The target was a stress-response A/B barrel domain-containing protein from Bacillota.

Target sequence: MVKHVVCMKFKDRGEAPKIAQMLRSLVGKVPTLLSMEVGLDYMQSQRSYDLVLIATYASREALDAYSVHPEHKKVQEYIHGVREAVVAVDYEY

Starting nanobody, numbered sequentially along the chain: QVQLVESGGGLVQAGGSLRLSCAVSGRTSNILLVGWFRQAPGKEREFVATINWSEGFALYADSVKGRFTISRDTAKNMVFLQMNSLKIEDTALYYCAVLELSDKISRNDPSYYNYWGQGTQVTVSS

Modelled complex:
């Protein structure tokens, strides 16, 4: 199993609710995406980001297939236009 | 609330076909996925297929891929499971289920599905 954890900060944090809905909606469109949790940050401290996603895949190959899937790429293109910063951790479990 | 009623189950010989129907009623505005799950005696409820309610993307368990087809008619609030080339192993109680959009979503895990039908029995004989 693989877990994909991404924190994002947007140029305008008002984008975060729309992006969360776009990300959650990928479940059922991308075959290798098993689950998705998306949280919006409430703390808003100096080190806070705006949004976290936590997704699961059966394998590293499943995550690779997700990364290039057309439906994911549509969401990623939108995010790229509004994103200020991103950090990620991917791990097996 | 969402209510689900399955129909179309029955007895069929191996190699045969059945078509299951699921009538979806109530509030449908938040539905993300409609899925079919099945439970054989002494086994856990397992994922069979899902369809994205608004856009129609279909996904299948490996064990049914190529034999089963899920479809939906949003105008009539119906979901269908066409089951071809049936095997004895397909014998189970088949459930229709709805997954609503929420903060955490899991496609294959029945515990994430919010609403369930009563089930319809499919029995495949040799």
């Amino acid at each position: 199993m693989v877990k994909h954890v991404v924190c994002m900060k947007f140029k305008d944090r008002g984008e975060a609710p729309k992006i969360a809905q776009m990300l959650r909606s990928l479940v059922g469109k991308v075959p290798t995406l098993l689950s998705m949790e998306v949280g919006l940050d409430y703390m808003q401290s100096q080190r806070s980001y705006d949004l976290v996603l936590i997704a699961t895949y059966a394998s590293r190959e499943a995550l690779d297939a997700y990364s290039v899937h057309p439906e994911h790429k549509k969401v990623q293109e939108y995010i790229h236009g509004v994103r200020e910063a991103v950090v990620a951790v991917d791990y097996e479990y | 609330q969402v209510q689900l009623v399955e129909s179309g189950g029955g007895l069929v010989q191996a190699g045969g076909s059945l078509r299951l129907s699921c009538a979806v009623s109530g509030r449908t505005s938040n539905i993300l996925l409609v899925g079919w799950f099945r439970q054989a005696p002494g086994k856990e409820r397992e994922f069979v297929a899902t369809i994205n309610w608004s856009e129609g993307f279909a996904l299948y368990a490996d064990s049914v891929k190529g034999r089963f087809t899920i479809s939906r008619d949003t105008a009539k609030n119906m979901v269908f499971l066409q089951m071809n080339s049936l095997k004895i192993e397909d014998t189970a109680l088949y459930y229709c289920a709805v997954l609503e959009l929420s903060d955490k979503i899991s496609r294959n895990d029945p515990s994430y599905y919010n609403y369930w039908g009563q089930g319809t029995q499919v029995t495949v004989s040799s």

All the structures and binding effects described here came from a prediction model, and none from an experiment.

## Design 1

We begin with L33Q + I105Y, for which predicted affinity fell sharply against the parent sequence, meaning the best design so far. The binder's Leu33, in CDR1, had rested on target Gly28. Its Ile105, in CDR3, had packed against target Arg24 and Val27 and made a backbone hydrogen bond to Met36. The variant had no reliable pose, so either the added polarity or the added bulk could have been responsible.

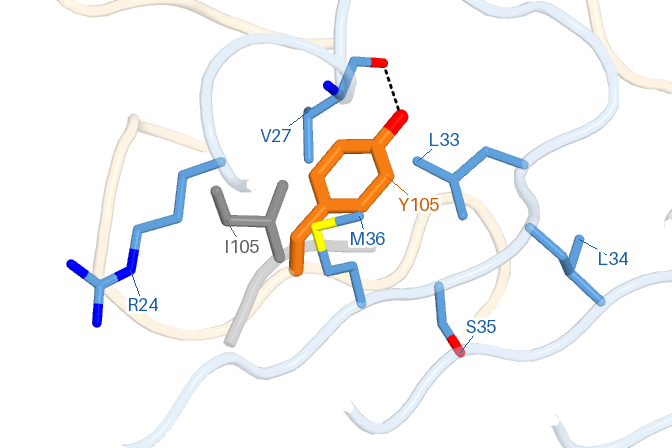
I105Y near target Arg24, Val27 and Met36, with the old side chain in gray, the new one in orange and target residues in blue. These views use one predicted model apiece and draw its polar contacts as dashes; the text follows the consensus of the predictions, so the two can differ.

## Design 2

K104T + N108K was predicted to bind much worse. In CDR3, Lys104 had lain against target Glu37, while Asn108 only grazed target Leu34. Removing a long, positive side chain from beside a glutamate may have hurt, but the model could not place this variant with confidence.

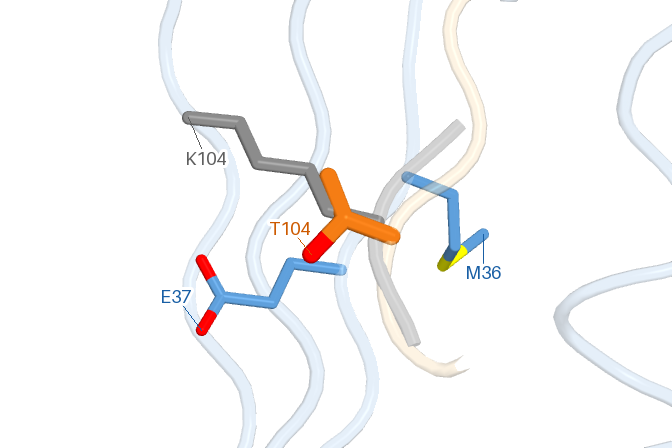
K104T beside target Met36 and Glu37.

## Design 3

With L101I + R107E, predicted affinity dropped steeply. The binder's Leu101 had packed on the target's helical Gln21 and Arg24, and its Arg107 had hydrogen-bonded to the backbone of Pro31 and Leu34. No dependable pose emerged. A negative glutamate would plausibly be a poor partner for backbone carbonyls.

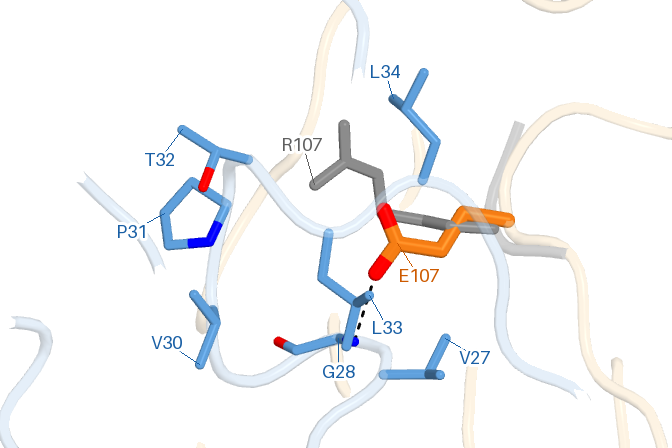
R107E with target Val27, Gly28, Pro31 and Leu34.

## Design 4

Next came L32Q + L33D, predicted to bind far worse. These CDR1 leucines had covered target Ser25 and Gly28, respectively. The variant's placement was uncertain, but replacing both with polar side chains probably sacrificed hydrophobic packing.

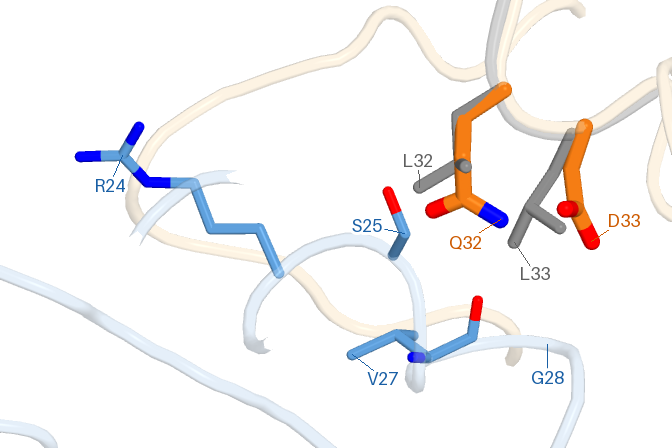
L32Q + L33D, laid onto the parent's pose, near target Ser25 and Gly28.

## Design 5

L33S + D103E brought a large fall in predicted affinity and no trustworthy pose. The binder's Asp103 had formed a salt bridge with target Arg24 and a backbone hydrogen bond with Val38. Glutamate kept the charge but lengthened the side chain, while serine offered less nonpolar surface to target Gly28. Their effects could not be separated.

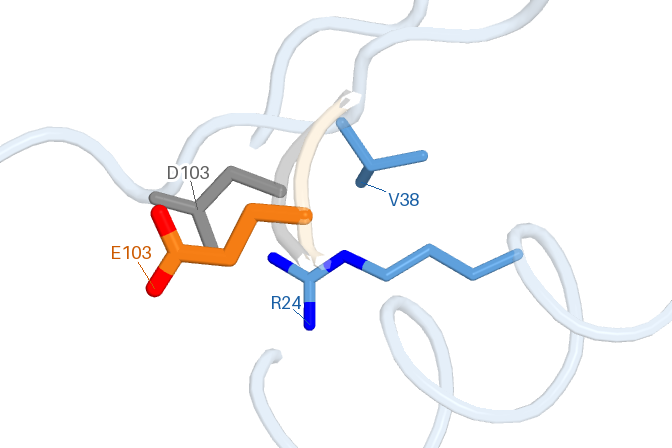
D103E with target Arg24 and Val38.

## Design 6

For K104R + N108S, predicted affinity fell. The binder's Arg104 still packed on target Glu37 and added a salt bridge to it, while Ser108 lost the faint touch on Leu34. Notice that gaining a salt bridge did not guarantee a better design.

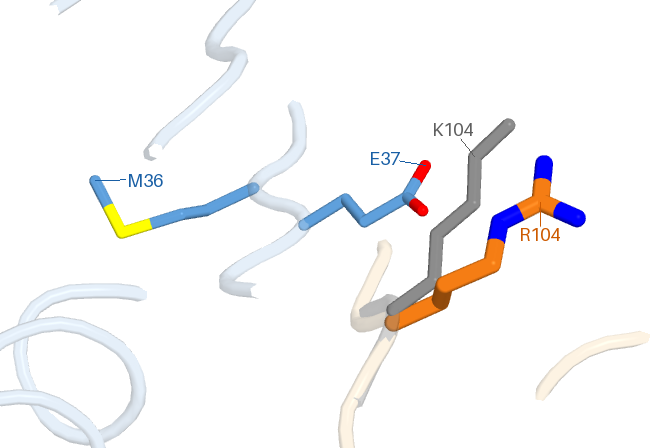
K104R next to target Met36 and Glu37.

## Design 7

F57I + R107Y was predicted to bind better and became the parent sequence. In CDR2, Ile57 kept phenylalanine's contacts with target Lys29 and Glu71. Tyr107 retained the hydrogen bond to the backbone of target Pro31 and spread its ring over Val27, Gly28 and Pro31. The backbone bond from position 107 to target Leu34 disappeared, but the binder's Ser106 now bonded to that residue's backbone and packed on Ser35. Better coverage of this nonpolar loop was a plausible explanation, although neither mutation was tested alone.

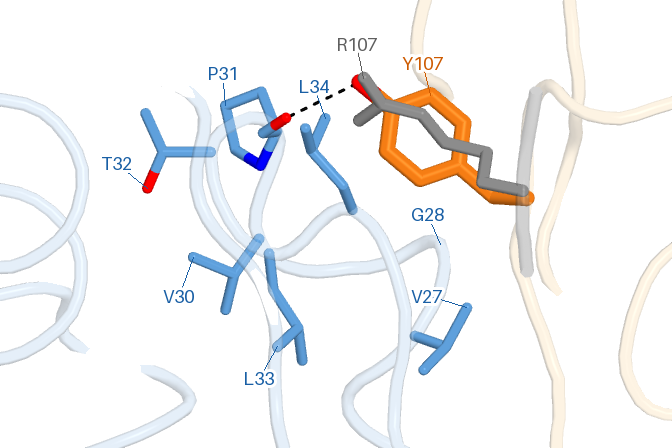
R107Y with target Val27, Gly28, Pro31 and Leu34.

## Design 8

L33T + D103G lowered predicted affinity. The binder's Thr33 only brushed target Val27 and Gly28, and its neighbor Leu32 came away from Ser25. Gly103 kept the backbone bond to target Val38 but lost the Arg24 salt bridge. Looser CDR1 packing or a more flexible CDR3 could have accounted for the decline.

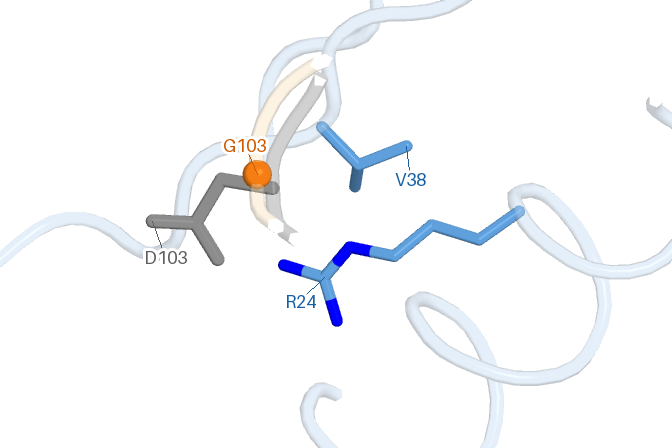
D103G beside target Arg24 and Val38.

## Design 9

Predicted binding was much worse with L33F + S102I, and the pose was unresolved. Phenylalanine may have been too large where the binder's Leu33 had met target Gly28. Isoleucine also added branching at binder position 102, which had made a backbone hydrogen bond to target Arg24 in the starting design.

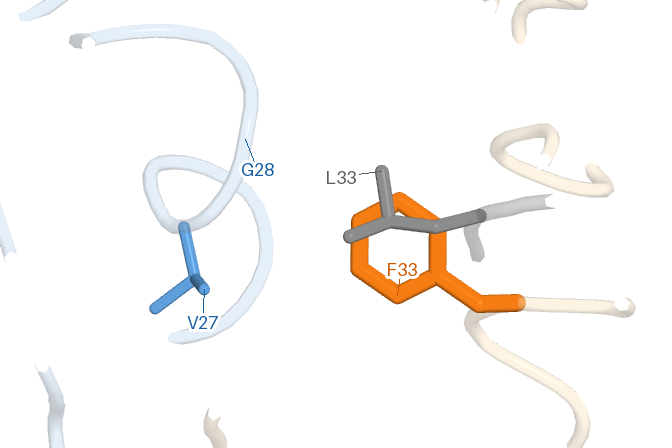
L33F near target Val27 and Gly28.

## Design 10

I105H + Y107D was predicted to bind far worse, with no convincing pose. Both binder positions had packed against target Val27, and Tyr107 had also covered Gly28 and Pro31. A polar ring and a short acid were probably poor matches for that nonpolar surface.

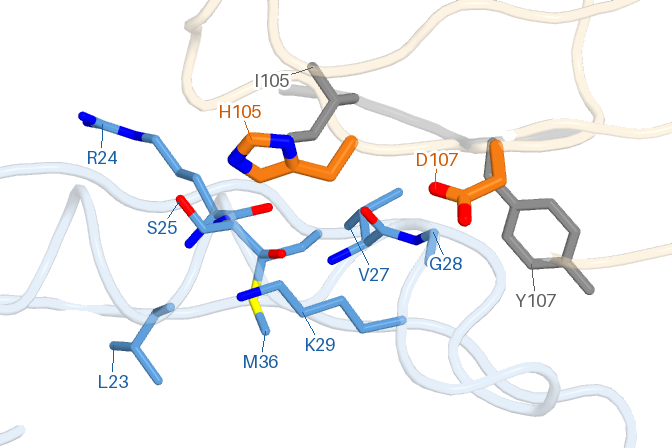
I105H + Y107D, laid onto the parent's pose, near target Arg24, Val27, Gly28 and Met36.

## Design 11

With L33F + I105F, predicted affinity fell heavily. The model found no reliable arrangement with aromatic rings replacing the binder side chains that had met target Gly28, Arg24 and Val27. Both replacements were hydrophobic, which suggested a problem of size or shape.

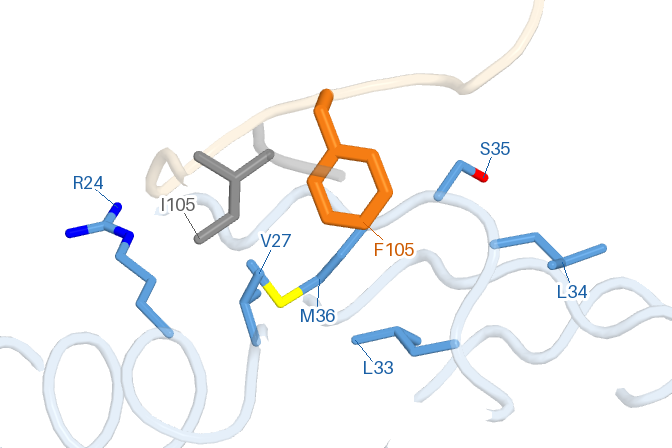
I105F with target Arg24, Val27 and Met36.

## Design 12

L33I + I105T raised predicted affinity greatly, and both mutations entered the parent sequence. The binder's Ile33 reached target Val27 as well as Gly28. Thr105 kept the backbone bond to target Met36 but no longer packed on Arg24 or Val27, and Tyr107 also left Val27. One reading was that a smaller residue at 105 let CDR3 sit more comfortably along the target strand, while Ile33 took over covering Val27.

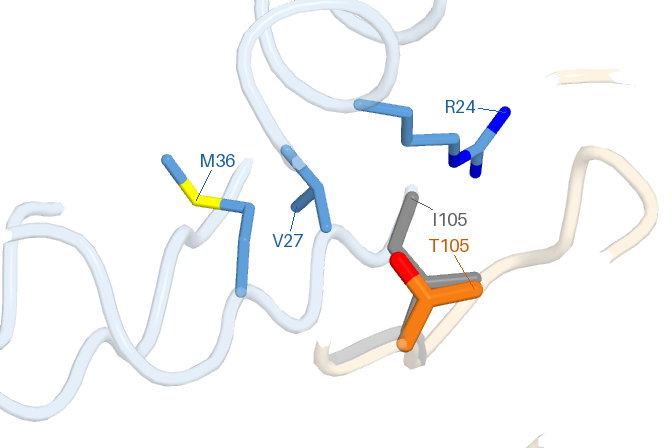
I105T near target Arg24, Val27 and Met36.

## Design 13

L101D + S106W was predicted to bind much worse. The binder's Asp101 scarcely reached target Arg24, on which leucine had packed. Trp106 touched target Met1, Leu34, Ser35 and Thr56 but lost serine's hydrogen bond to the Leu34 backbone. New contacts also appeared from binder Glu55, Ser102 and Thr105 to target Lys29, Arg24 and Ser35, respectively. Apparently these did not make up for what was lost.

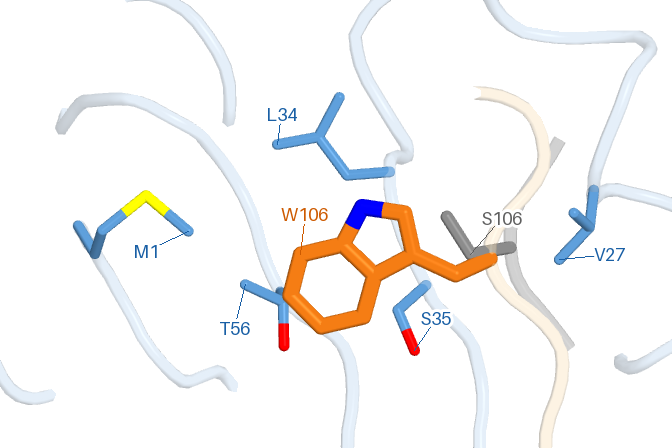
S106W among target Met1, Leu34, Ser35 and Thr56.

## Design 14

For D103S + N108P, predicted affinity rose, and this pair was carried forward. The binder's Ser103 gave up the salt bridge to target Arg24 while keeping the backbone bond to Val38. Pro108 packed on target Leu34, which asparagine had hardly touched, and may also have stiffened CDR3. Whichever mutation drove the gain, the salt bridge was dispensable here.

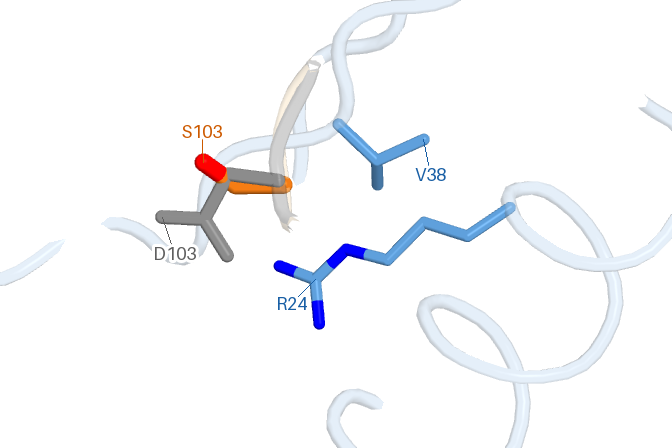
D103S with target Arg24 and Val38.

## Design 15

T105S + Y107F left predicted affinity about the same, so the parent sequence was kept. The binder's Ser105 preserved the backbone bond to target Met36. Phe107 still covered target Gly28 and Pro31, though without a hydroxyl it lost the hydrogen bond to Pro31. This suggested that the ring mattered more than the hydroxyl.

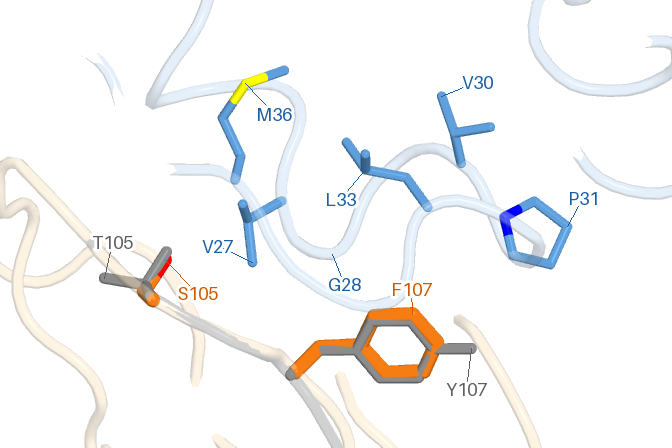
Y107F + T105S near target Gly28, Pro31 and Met36.

## Design 16

S103H + T105F was predicted to bind far worse. Both backbone bonds survived, and the binder's His103 gained packing on target Glu37, as did Phe105 on Arg24 and Val27. However, binder Ile57 lost contact with target Glu71, and binder Leu101 with Gln21. The larger side chains may have nudged the nanobody out of position.

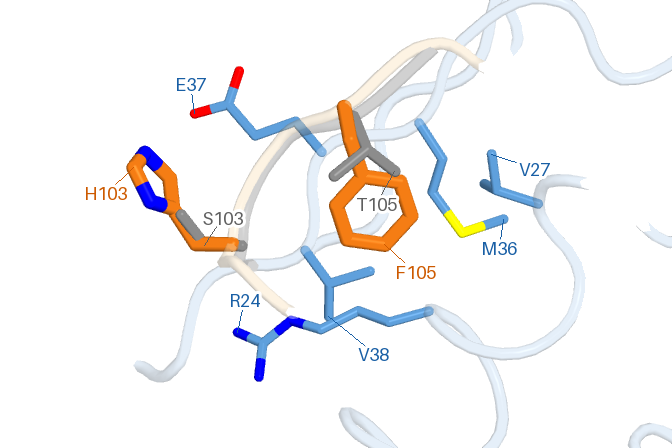
T105F + S103H with target Arg24, Val27, Met36, Glu37 and Val38.

## Design 17

S103D + T105I restored two starting residues, and predicted affinity fell. Back came the salt bridge from binder Asp103 to target Arg24, the packing of Ile105 on Arg24 and Val27, and that of Tyr107 on Val27. The extra contacts did not explain the outcome, which was consistent with a preference for small, neutral residues here.

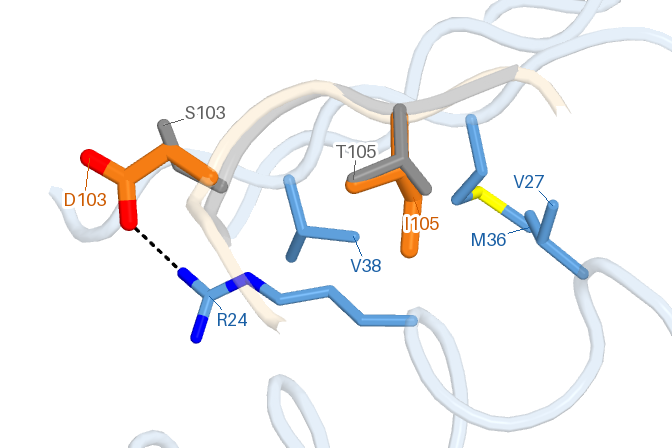
T105I + S103D with target Arg24, Val27, Met36 and Val38.

## Design 18

With L59H + S103T, predicted affinity dropped a long way. In CDR2, Leu59 had covered target Gly28 and Pro31, whereas histidine reached only Pro31. The binder's Thr103 kept the backbone bond to target Val38, and Tyr107 regained Val27. Poorer coverage of the target loop was a possible cause, as was the added branching at 103.

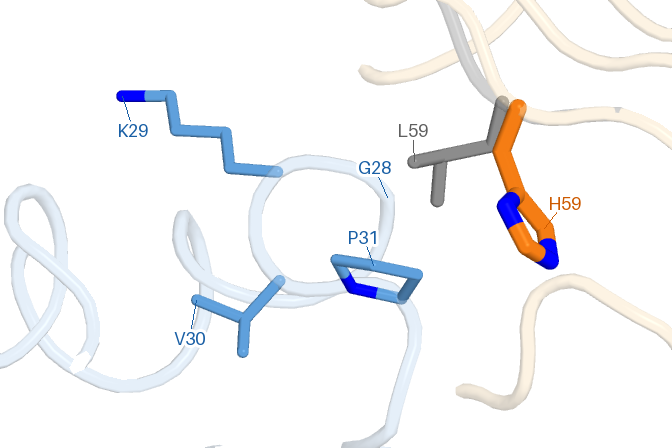
L59H near target Gly28 and Pro31.

## What the predictions favored

The best overall was design 14, carrying L33I + F57I + D103S + I105T + R107Y + N108P. It had a confidently modelled interface and was predicted to bind far better than the starting nanobody.

Final sequence: QVQLVESGGGLVQAGGSLRLSCAVSGRTSNILIVGWFRQAPGKEREFVATINWSEGIALYADSVKGRFTISRDTAKNMVFLQMNSLKIEDTALYYCAVLELSSKTSYPDPSYYNYWGQGTQVTVSS

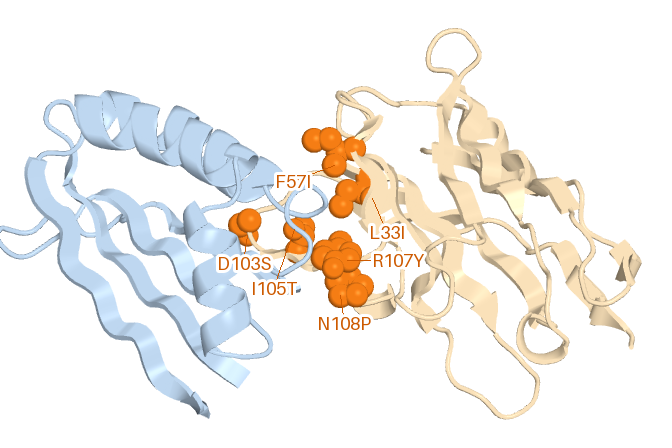
The whole final complex, with the target in pale blue, the binder in pale orange and side chains that differ from the start as orange spheres.

Because mutations came in pairs, the preferences at single positions remained inferences. Along the target strand from Leu34 to Val38, the predictions favored backbone hydrogen bonds from small, neutral CDR3 residues: serine at 103, threonine or serine at 105, and serine at 106. Beside them, the binder's Lys104 lay on target Glu37 and its Pro108 on Leu34.

Over the target's Val27, Gly28 and Pro31, the predictions favored well-fitted nonpolar side chains: isoleucine at binder position 33, leucine at 59, and tyrosine or phenylalanine at 107. At the edges, binder Leu101 packed on target Gln21 and Arg24, while Ile57 and a salt bridge from Glu55 engaged target Lys29.

The choices to avoid, as far as the predictions went, were rings at binder positions 103, 105 and 106, polar residues or phenylalanine at 33, histidine at 59, and acids at 101 or 107. Adding a salt bridge to target Arg24 or Glu37 brought no predicted gain in the pairs tried.